# Substitutions in an antibody Fv against an integrase DNA-binding domain

The target was an integrase DNA-binding domain-containing protein from Acidobacteriaceae, and the binder was an antibody Fv, numbered sequentially along each chain. All structures and binding effects described here were computed predictions, not measurements.

Target sequence: MALTIEEIENAKPKDKKYKLADGGGLCLLIQPWGGKFWLWRYRFDGTEKNMTFGEYPLIGPKDARELHFAAKKLLASGINPMAERKAEAEAKQQEVKVLQREADNSFEKVARKWWAW

Starting design: VH: EVQLVESGGGLVQPGGSLRLSCAASGFSISNYPIHWVRQAPGKGLEWVAYIYAGTNAPYYADSVKGRFTISADTSKNTAYLQMNSLRAEDTAVYYCARENRDPFVVSDSLRYWGQGTLVTVSS VL: DIQMTQSPSSLSASVGDRVTITCRASQSNDDELAWYQQKPGKAPKLLIYSDTSLQSGVPSRFSGSRSGTDFTLTISSLQPEDFATYYCQQGDSYAPYTFGQGTKVEIK

Here is the predicted structure of the unmutated complex.
């Protein structure tokens, strides 16, 4: 069963990190220090991969499930979702460099936690 | 530029106390766990403690529980390690470190390290 | 409780050699592993995190891999600047970090 907001909010840190399943291989990782991160473990080319969709609460469960579903569709099509996300991030960085030569750029309000830096 | 600078090391007798500081710049310690890792002369790395100042969540290695206290002062952007009841085996270089952040993976690895401060516990 | 056993404890190799360092976890777990390089008198430097991810600025001759409880750091063609001690580390095994004992690499 998918996690409710109440379940997410009531998940307290423990001495070791632990995970709460949300379904379809998506889980919420609870760090001992209190951070909560959306994780998805998948296999590609015989190797296990571990991908984050961002930190709760900036990335809520609805957003995490949408990102997870999109990533699963890529995987089902034979595309490594991590590689695709890296390629998108690289394209965004190149676009930002071009725009910074011309004007102020509101994109730095960056809406998605898993691209945050 | 992310930087961490340790201070407060020195010579102390067994049973004594010492307080180490880890001054951070280029980021807020409210947003990242800060770790202490020590290395005895000629020996390997040993994790000591971490604190996340955002929730004031300290954690300790078994070897130092009850003797060491980690704390943070967010207004000074500084973490502290209070070391009490010091023993000869606590002699080491003490490093502070900040966790890595990667937009594609969650990682507990330590990306940024200070230069270290030497603590010598000797009669 | 999980122990990390790193091997070998030391090795000597020539420039250009392929060098392999192994860490073994005492039990299966799903924690990811990091590799650090430390030169004498310096703080450790992160090389590899999340088993296989190369840290920015680290030469591509360094790579990491995992097979079950065995984790491997490989230097494909050893260079003089790779003289150092190497440590593996898992995050949540015990309290919540465990370092391997270290592998000293000496260049002949």
């Amino acid at each position: 069963m998918a996690l409710t907001i109440e379940e997410i909010e009531n998940a307290k840190p423990k001495d070791k990190k632990y995970k709460l399943a949300d379904g379809g291989g998506l889980c919420l990782l609870i760090q001992p220090w209190g951070g909560k991160f959306w994780l998805w473990r998948y296999r590609f080319d015989g190797t296990e991969k571990n991908m984050t969709f961002g930190e709760y609460p900036l990335i809520g469960p609805k957003d995490a499930r949408e990102l997870h579903f999109a990533a699963k569709k890529l995987l089902a099509s034979g595309i490594n979702p991590m590689a695709e996300r890296k390629a998108e991030a690289e394209a965004k960085q190149q676009e930002v460099k071009v725009l910074q030569r011309e004007a102020d750029n509101s994109f730095e309000k960056v809406a998605r936690k898993w691209w945050a830096w | 530029e992310v930087q961490l600078v340790e201070s407060g090391g020195g010579l102390v007798q067994p049973g004594g106390s010492l307080r180490l500081s880890c001054a951070a710049s280029g980021f807020s310690i409210s947003n990242y766990p800060i770790h202490w890792v020590r290395q005895a002369p000629g020996k390997g790395l040993e994790w000591v403690a971490y604190i996340y100042a955002g929730t004031n969540a300290p954690y300790y290695a078994d070897s130092v529980k009850g003797r060491f206290t980690i704390s943070a002062d967010t207004s000074k952007n500084t973490a502290y390690l209070q070391m009490n009841s010091l023993r000869a085996e606590d002699t080491a270089v003490y490093y502070c470190a900040r966790e890595n952040r990667d937009p594609f993976v969650v990682s507990d690895s330590l990306r940024y390290w200070g230069q270290g401060t030497l603590v010598t516990v000797s009669s | 409780d999980i122990q990390m056993t790193q091997s070998p404890s030391s090795l000597s190799a020539s420039v250009g050699d392929r060098v392999t360092i192994t860490c073994r976890a005492s039990q299966s777990n799903d924690d990811e592993l990091a590799w650090y390089q430390q030169k004498p008198g310096k703080a450790p430097k992160l090389l590899i995190y999340s088993d296989t991810s190369l840290q920015s600025g680290v030469p591509s001759r360094f790579s990491g891999s995992r097979s079950g409880t065995d984790f491997t750091l490989t230097i494909s063609s050893l260079q003089p600047e790779d003289f150092a001690t190497y440590y593996c580390q898992q995050g949540d095994s015990y309290a919540p970090y465990t370092f391997g004992q270290g592998t000293k690499v000496e260049i002949k």

In the starting model, heavy-chain P33, Y50, Y52 and A57 surrounded the target's exposed W33. CDR-H3 laid F104 against target helix residues M82, R85 and K86, and V106 against strand residues F37, L39 and T52. Heavy-chain D108 and light-chain D30, E32 and D92 formed salt bridges within a basic patch comprising target K17, K19 and R41.

## Heavy-chain P103->E / light-chain N29->T / light-chain Y94->N

This mutant brought a predicted gain in binding and became the running best. Light-chain N94 packed against target D15 and K16, where tyrosine had made no steady contact, so the smaller polar residue may have fitted that loop better. Heavy-chain E103 kept the backbone hydrogen bond to target R85 but lost proline's packing on W117, while light-chain position 29 stayed out of contact.

Elsewhere, heavy-chain R101 settled against target F37, and light-chain D31 and E32 paired with target R41 and K17, respectively. Hydrogen bonds from heavy-chain T55 and F104 were lost. No single substitution could be credited.

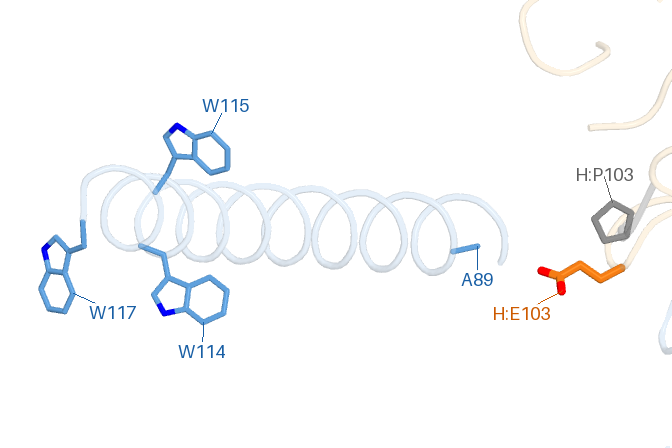
Heavy-chain P103->E beside target A89, W114, W115 and W117, with the old side chain gray, the new one orange and target residues blue. The close-ups each come from a single predicted structure, whose polar contacts are dashed; the discussion ignores those that don't recur across predictions.

## Heavy-chain F104->I / V105->I

These substitutions left the modelled hold on the target about as it was, and neither was kept. Heavy-chain I104 packed on target M82, R85 and K86, giving up phenylalanine's contact with A89 but making a backbone hydrogen bond with T52. Position 105 only grazed T52 with either side chain. An aromatic ring therefore seemed dispensable against the helix.

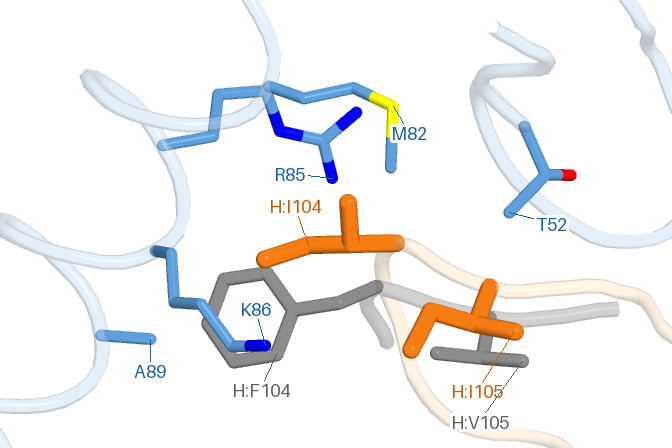
Heavy-chain F104->I / V105->I with target T52, M82, R85, K86 and A89.

## Heavy-chain D108->I / light-chain D31->Y / light-chain D92->R

Placed in the running best, these changes shifted predicted binding unfavorably and were dropped. Heavy-chain I108 lost aspartate's salt bridge to target K17 and hydrogen bond to Q31. Light-chain Y31 packed on target R41, E48 and N50 and hydrogen-bonded to E48, but surrendered the salt bridge to R41. Light-chain R92 brought a positive charge near target K17. Removing so much negative charge opposite a basic surface was a plausible cause.

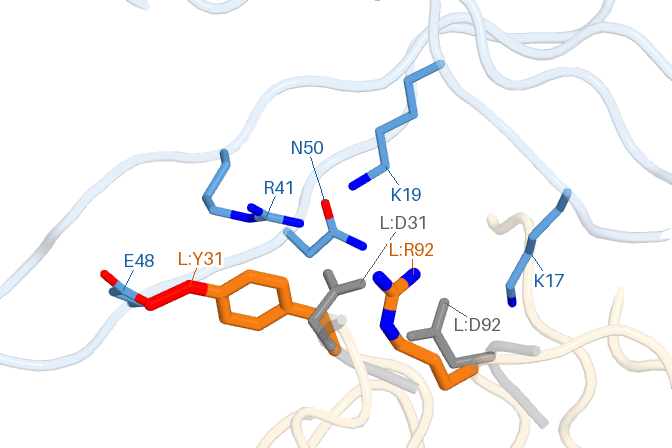
Light-chain D31->Y / D92->R with target K17, K19, R41, E48 and N50.

## Heavy-chain T55->L / R101->M / F104->Y

The prediction for this mutant was a large loss, and it was discarded. Its placement on the target was too uncertain to assign new contacts. Heavy-chain R101 had packed on target F37 and formed a salt bridge with E55, a pairing methionine could not reproduce. Y104 also added a hydroxyl to a ring that had packed against the target helix, and L55 replaced a small polar residue near target W33. Any of these might have contributed.

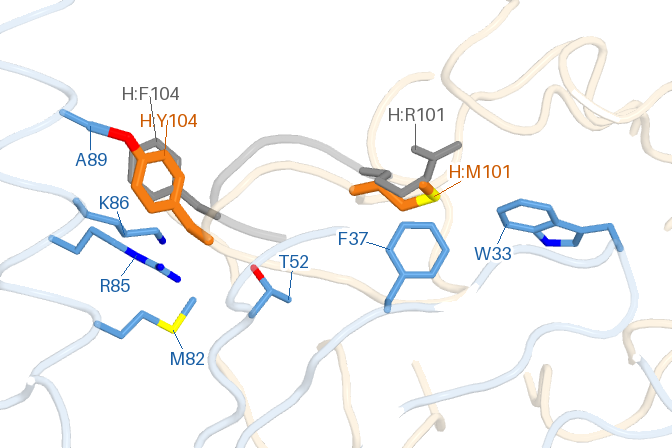
Heavy-chain F104->Y / R101->M with target W33, F37, T52, M82, R85, K86 and A89.

## Heavy-chain R101->Y / light-chain D92->N / light-chain S93->R

The binder's computed grip was far looser than that of the running best, which stood. No reliable binding geometry emerged. Heavy-chain R101 had again been replaced by a residue unable to form its salt bridge with target E55. Light-chain D92 and S93 had lain at the fringe of the target's K16–K17 loop, where losing an acid and adding a long, basic side chain may also have been unfavorable.

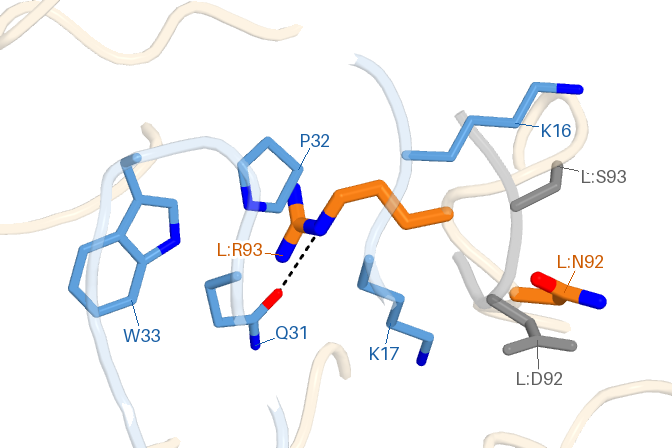
Light-chain S93->R / D92->N with target K16, K17, Q31, P32 and W33.

## Heavy-chain P58->A / heavy-chain F104->I / light-chain D92->G

Together these moved predicted binding favorably, giving a new running best. Heavy-chain I104 again packed on target M82, R85 and K86 and made the backbone hydrogen bond with T52. Heavy-chain position 58 had no steady contact before or after, and light-chain G92 only brushed target K17.

Nearby, heavy-chain T55 and A57 re-engaged target W33, and light-chain S93 packed on target K16. Since F104->I had been neutral in another combination, subtle loop adjustments from replacing proline or introducing glycine may have mattered.

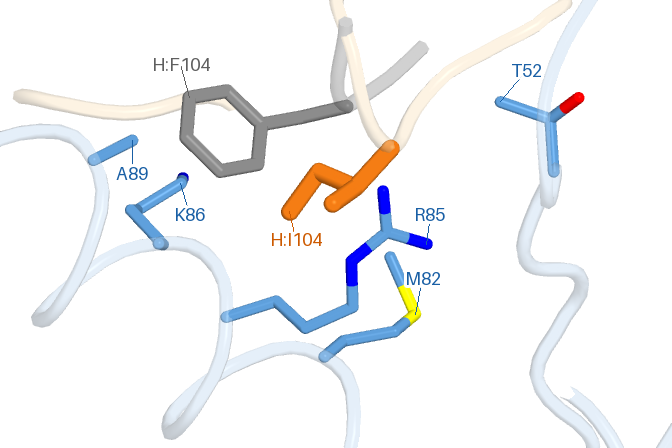
Heavy-chain F104->I with target T52, M82, R85, K86 and A89.

## Heavy-chain P33->R / heavy-chain E103->L / light-chain S56->N

The modelled result was a loss of binding, so the mutant was set aside. Heavy-chain R33 still packed on target W33, and light-chain N56 remained marginal to target K86, like the serine before it. Heavy-chain L103 lost the backbone hydrogen bond to target R85, and heavy-chain D108 lost its bond to target Q31. Both proline and glutamate at 103 had supported the R85 bond, suggesting that loop positioning mattered more than charge.

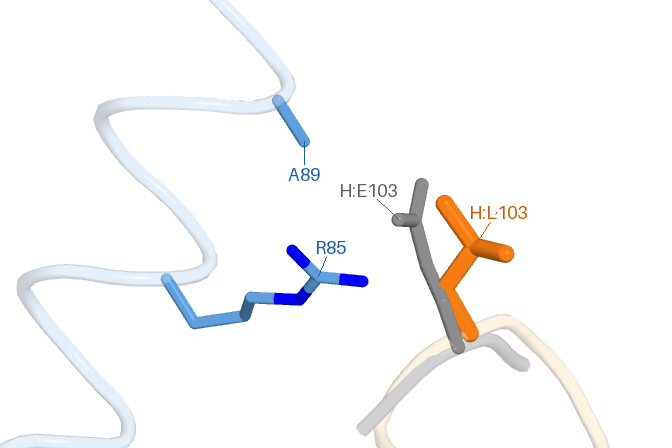
Heavy-chain E103->L with target R85 and A89.

## Heavy-chain T55->S / Y59->F

The predicted hold was essentially unchanged, and the running best was retained. Heavy-chain S55 preserved threonine's hydrogen bond to the backbone of target W33, as its shared hydroxyl allowed. Heavy-chain F59 exchanged tyrosine's hydrogen bond to the backbone of target P32 for packing on that residue, apparently an even trade.

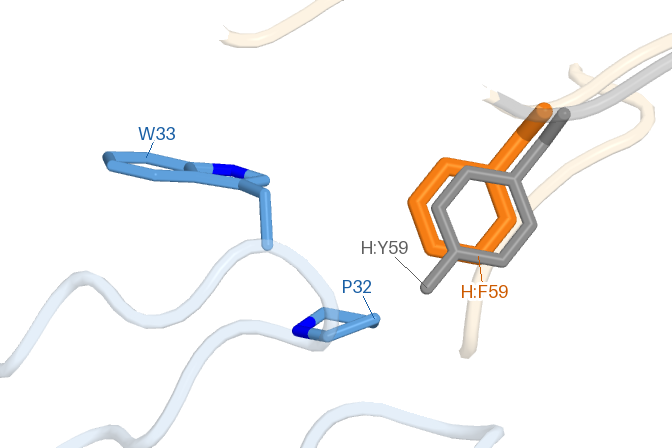
Heavy-chain Y59->F with target P32 and W33.

## Heavy-chain A57->P / light-chain D31->G / light-chain G91->Y

These substitutions left computed binding roughly where it was and were not carried forward. Heavy-chain P57 packed on target W33 as alanine had, and light-chain Y91 kept glycine's backbone hydrogen bond to target K17. Light-chain G31 gave up the salt bridge with target R41 but also ended a close approach to the like-charged target E48. Those effects may have cancelled.

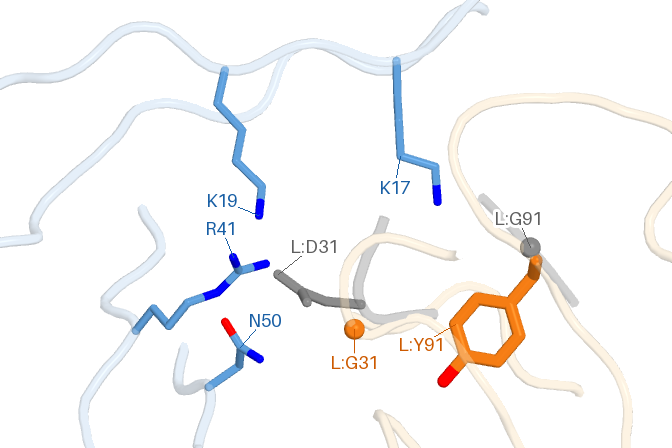
Light-chain D31->G / G91->Y with target K17, K19, R41 and N50.

## Heavy-chain P33->F / heavy-chain D108->I / light-chain N94->Y

A large loss was predicted, and the mutant, which found no dependable position on the target, was rejected. Heavy-chain D108->I again removed the partner of target K17 and Q31. Light-chain N94->Y removed an asparagine that had hydrogen-bonded to the backbone of target D15 and packed on P32. Heavy-chain F33 put a bulky ring where proline had fitted against target W33. Their separate costs could not be resolved.

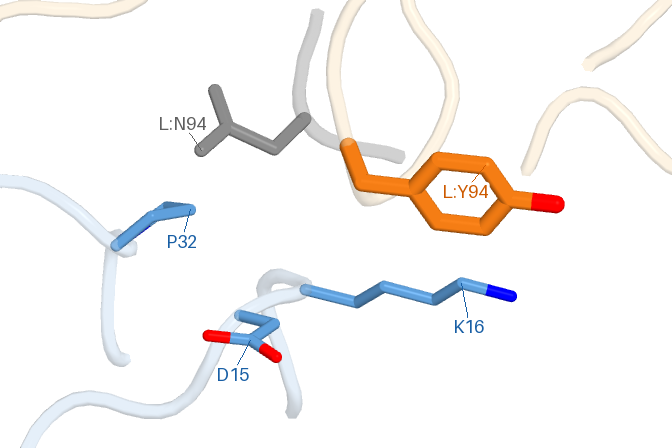
Light-chain N94->Y, laid onto the earlier design's pose, with target D15, K16 and P32.

## Heavy-chain D102->G / light-chain S50->G / light-chain S93->R

This combination greatly loosened the expected hold and was not kept. The model could not settle on a complex. Heavy-chain D102 and light-chain S50 had only skimmed target T52 and N50, respectively, although glycines might have made their loops too flexible. Light-chain S93 had packed on target K16, where a long arginine may have fitted poorly, as suspected in the earlier S93->R mutant.

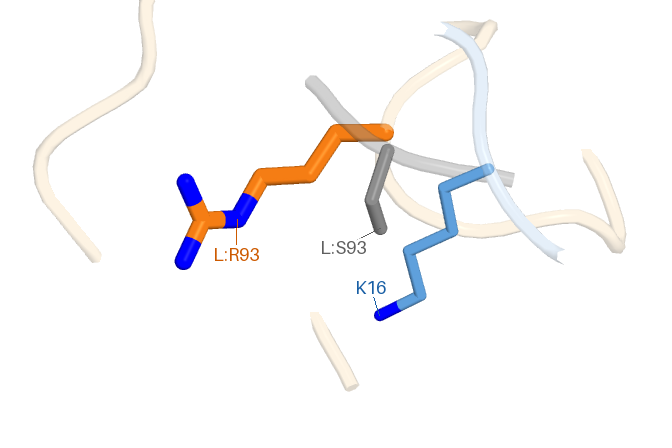
Light-chain S93->R with target K16.

## Heavy-chain N100->L / V105->I

This pair shifted predicted binding favorably and became the running best. Heavy-chain position 100 made no steady target contact as either residue, and I105, like valine, only lightly touched target T52 and M82. Light-chain T52 even lost a hydrogen bond to the backbone of target E48. The contacts did not explain the gain, though better packing within CDR-H3 was conceivable.

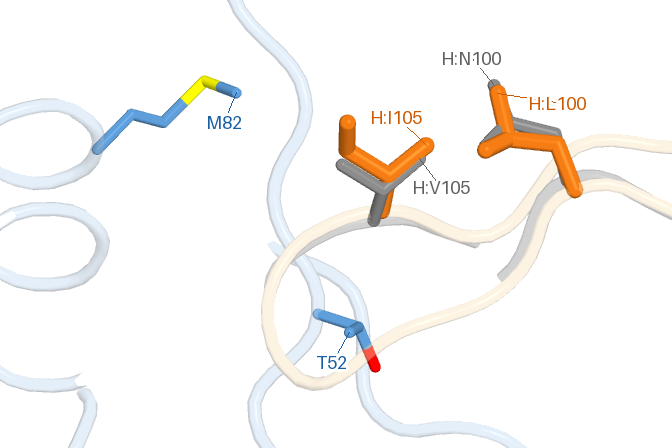
Heavy-chain V105->I / N100->L with target T52 and M82.

## Heavy-chain Y52->F / light-chain G92->Y

These made no appreciable difference to predicted binding, and neither was adopted. Heavy-chain F52 still packed on target W33, suggesting that the hydroxyl was unnecessary. Light-chain Y92 gained packing on target K17, but neighboring S93 lost its packing on target K16 and N94 its hydrogen bond to target D15, perhaps offsetting the new contact.

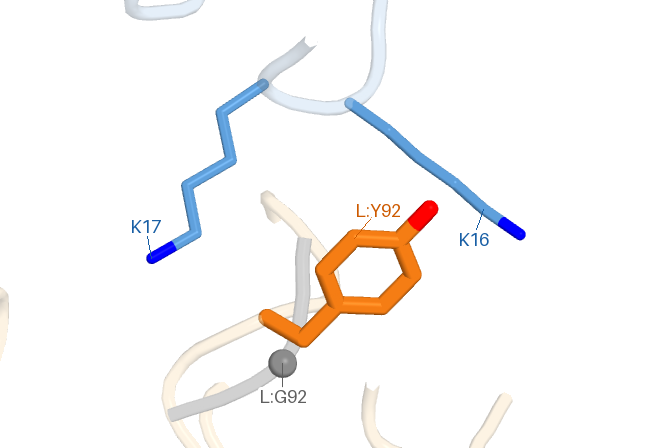
Light-chain G92->Y with target K16 and K17.

## Heavy-chain Y52->W / heavy-chain V106->M / light-chain S93->Q

The modelled hold became much looser, and the running best stood. Heavy-chain M106 reached target L29 and Q31 in addition to F37, L39 and T52, while heavy-chain W52 still packed on target W33. Light-chain Q93 hydrogen-bonded to target K16 but lost serine's backbone bond with K17.

Heavy-chain T55 and A57 lost their contacts with target W33, and heavy-chain I104 left target M82. The larger side chains may have displaced their neighbors, so added contacts did not mean a better fit.

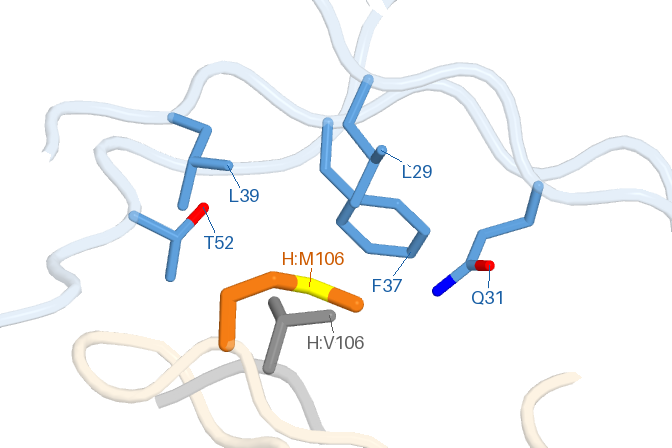
Heavy-chain V106->M with target L29, Q31, F37, L39 and T52.

## The final design

The best design overall was the heavy-chain N100->L / V105->I mutant, which also carried heavy-chain P58->A / P103->E / F104->I and light-chain N29->T / D92->G / Y94->N. It was predicted to bind far better than the start, with a confidently modelled interface.

Final design: VH: EVQLVESGGGLVQPGGSLRLSCAASGFSISNYPIHWVRQAPGKGLEWVAYIYAGTNAAYYADSVKGRFTISADTSKNTAYLQMNSLRAEDTAVYYCARELRDEIIVSDSLRYWGQGTLVTVSS VL: DIQMTQSPSSLSASVGDRVTITCRASQSTDDELAWYQQKPGKAPKLLIYSDTSLQSGVPSRFSGSRSGTDFTLTISSLQPEDFATYYCQQGGSNAPYTFGQGTKVEIK

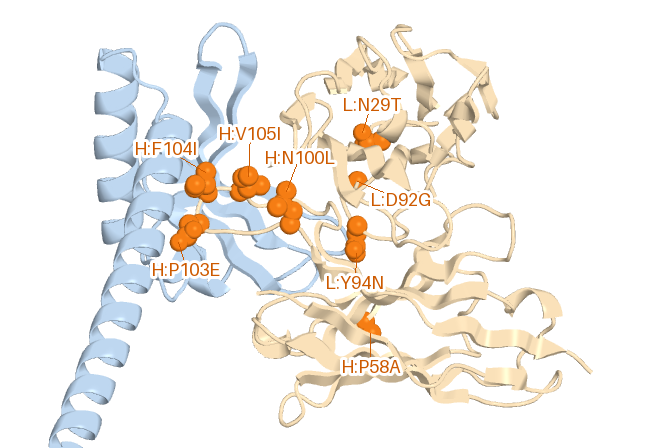
The final complex, with the target pale blue, the binder pale orange and side chains that differ from the start as orange spheres.

## What the predictions favored at this target

The predictions favored a close-fitting cradle for target W33: heavy-chain P33, Y50, tyrosine or phenylalanine at 52, a small hydroxyl residue at 55 and a compact one at 57. In CDR-H3, they favored hydrophobic I104 against the target helix and V106 against the strands, with backbone hydrogen bonds from positions 103 and 104 to target R85 and T52.

The favored charge pairs were heavy-chain R101 with target E55, and heavy-chain D108 and light-chain E32 with target K17. Light-chain D31 paired with target R41 but appeared dispensable. Small, polar light-chain S93 and N94 suited the target's D15–K17 loop.

Every mutant that replaced heavy-chain R101 or D108, enlarged heavy-chain P33, or lengthened light-chain S93 was predicted to bind worse. These substitutions always came with others, so they were changes to avoid provisionally, as was new positive charge facing the target's lysines.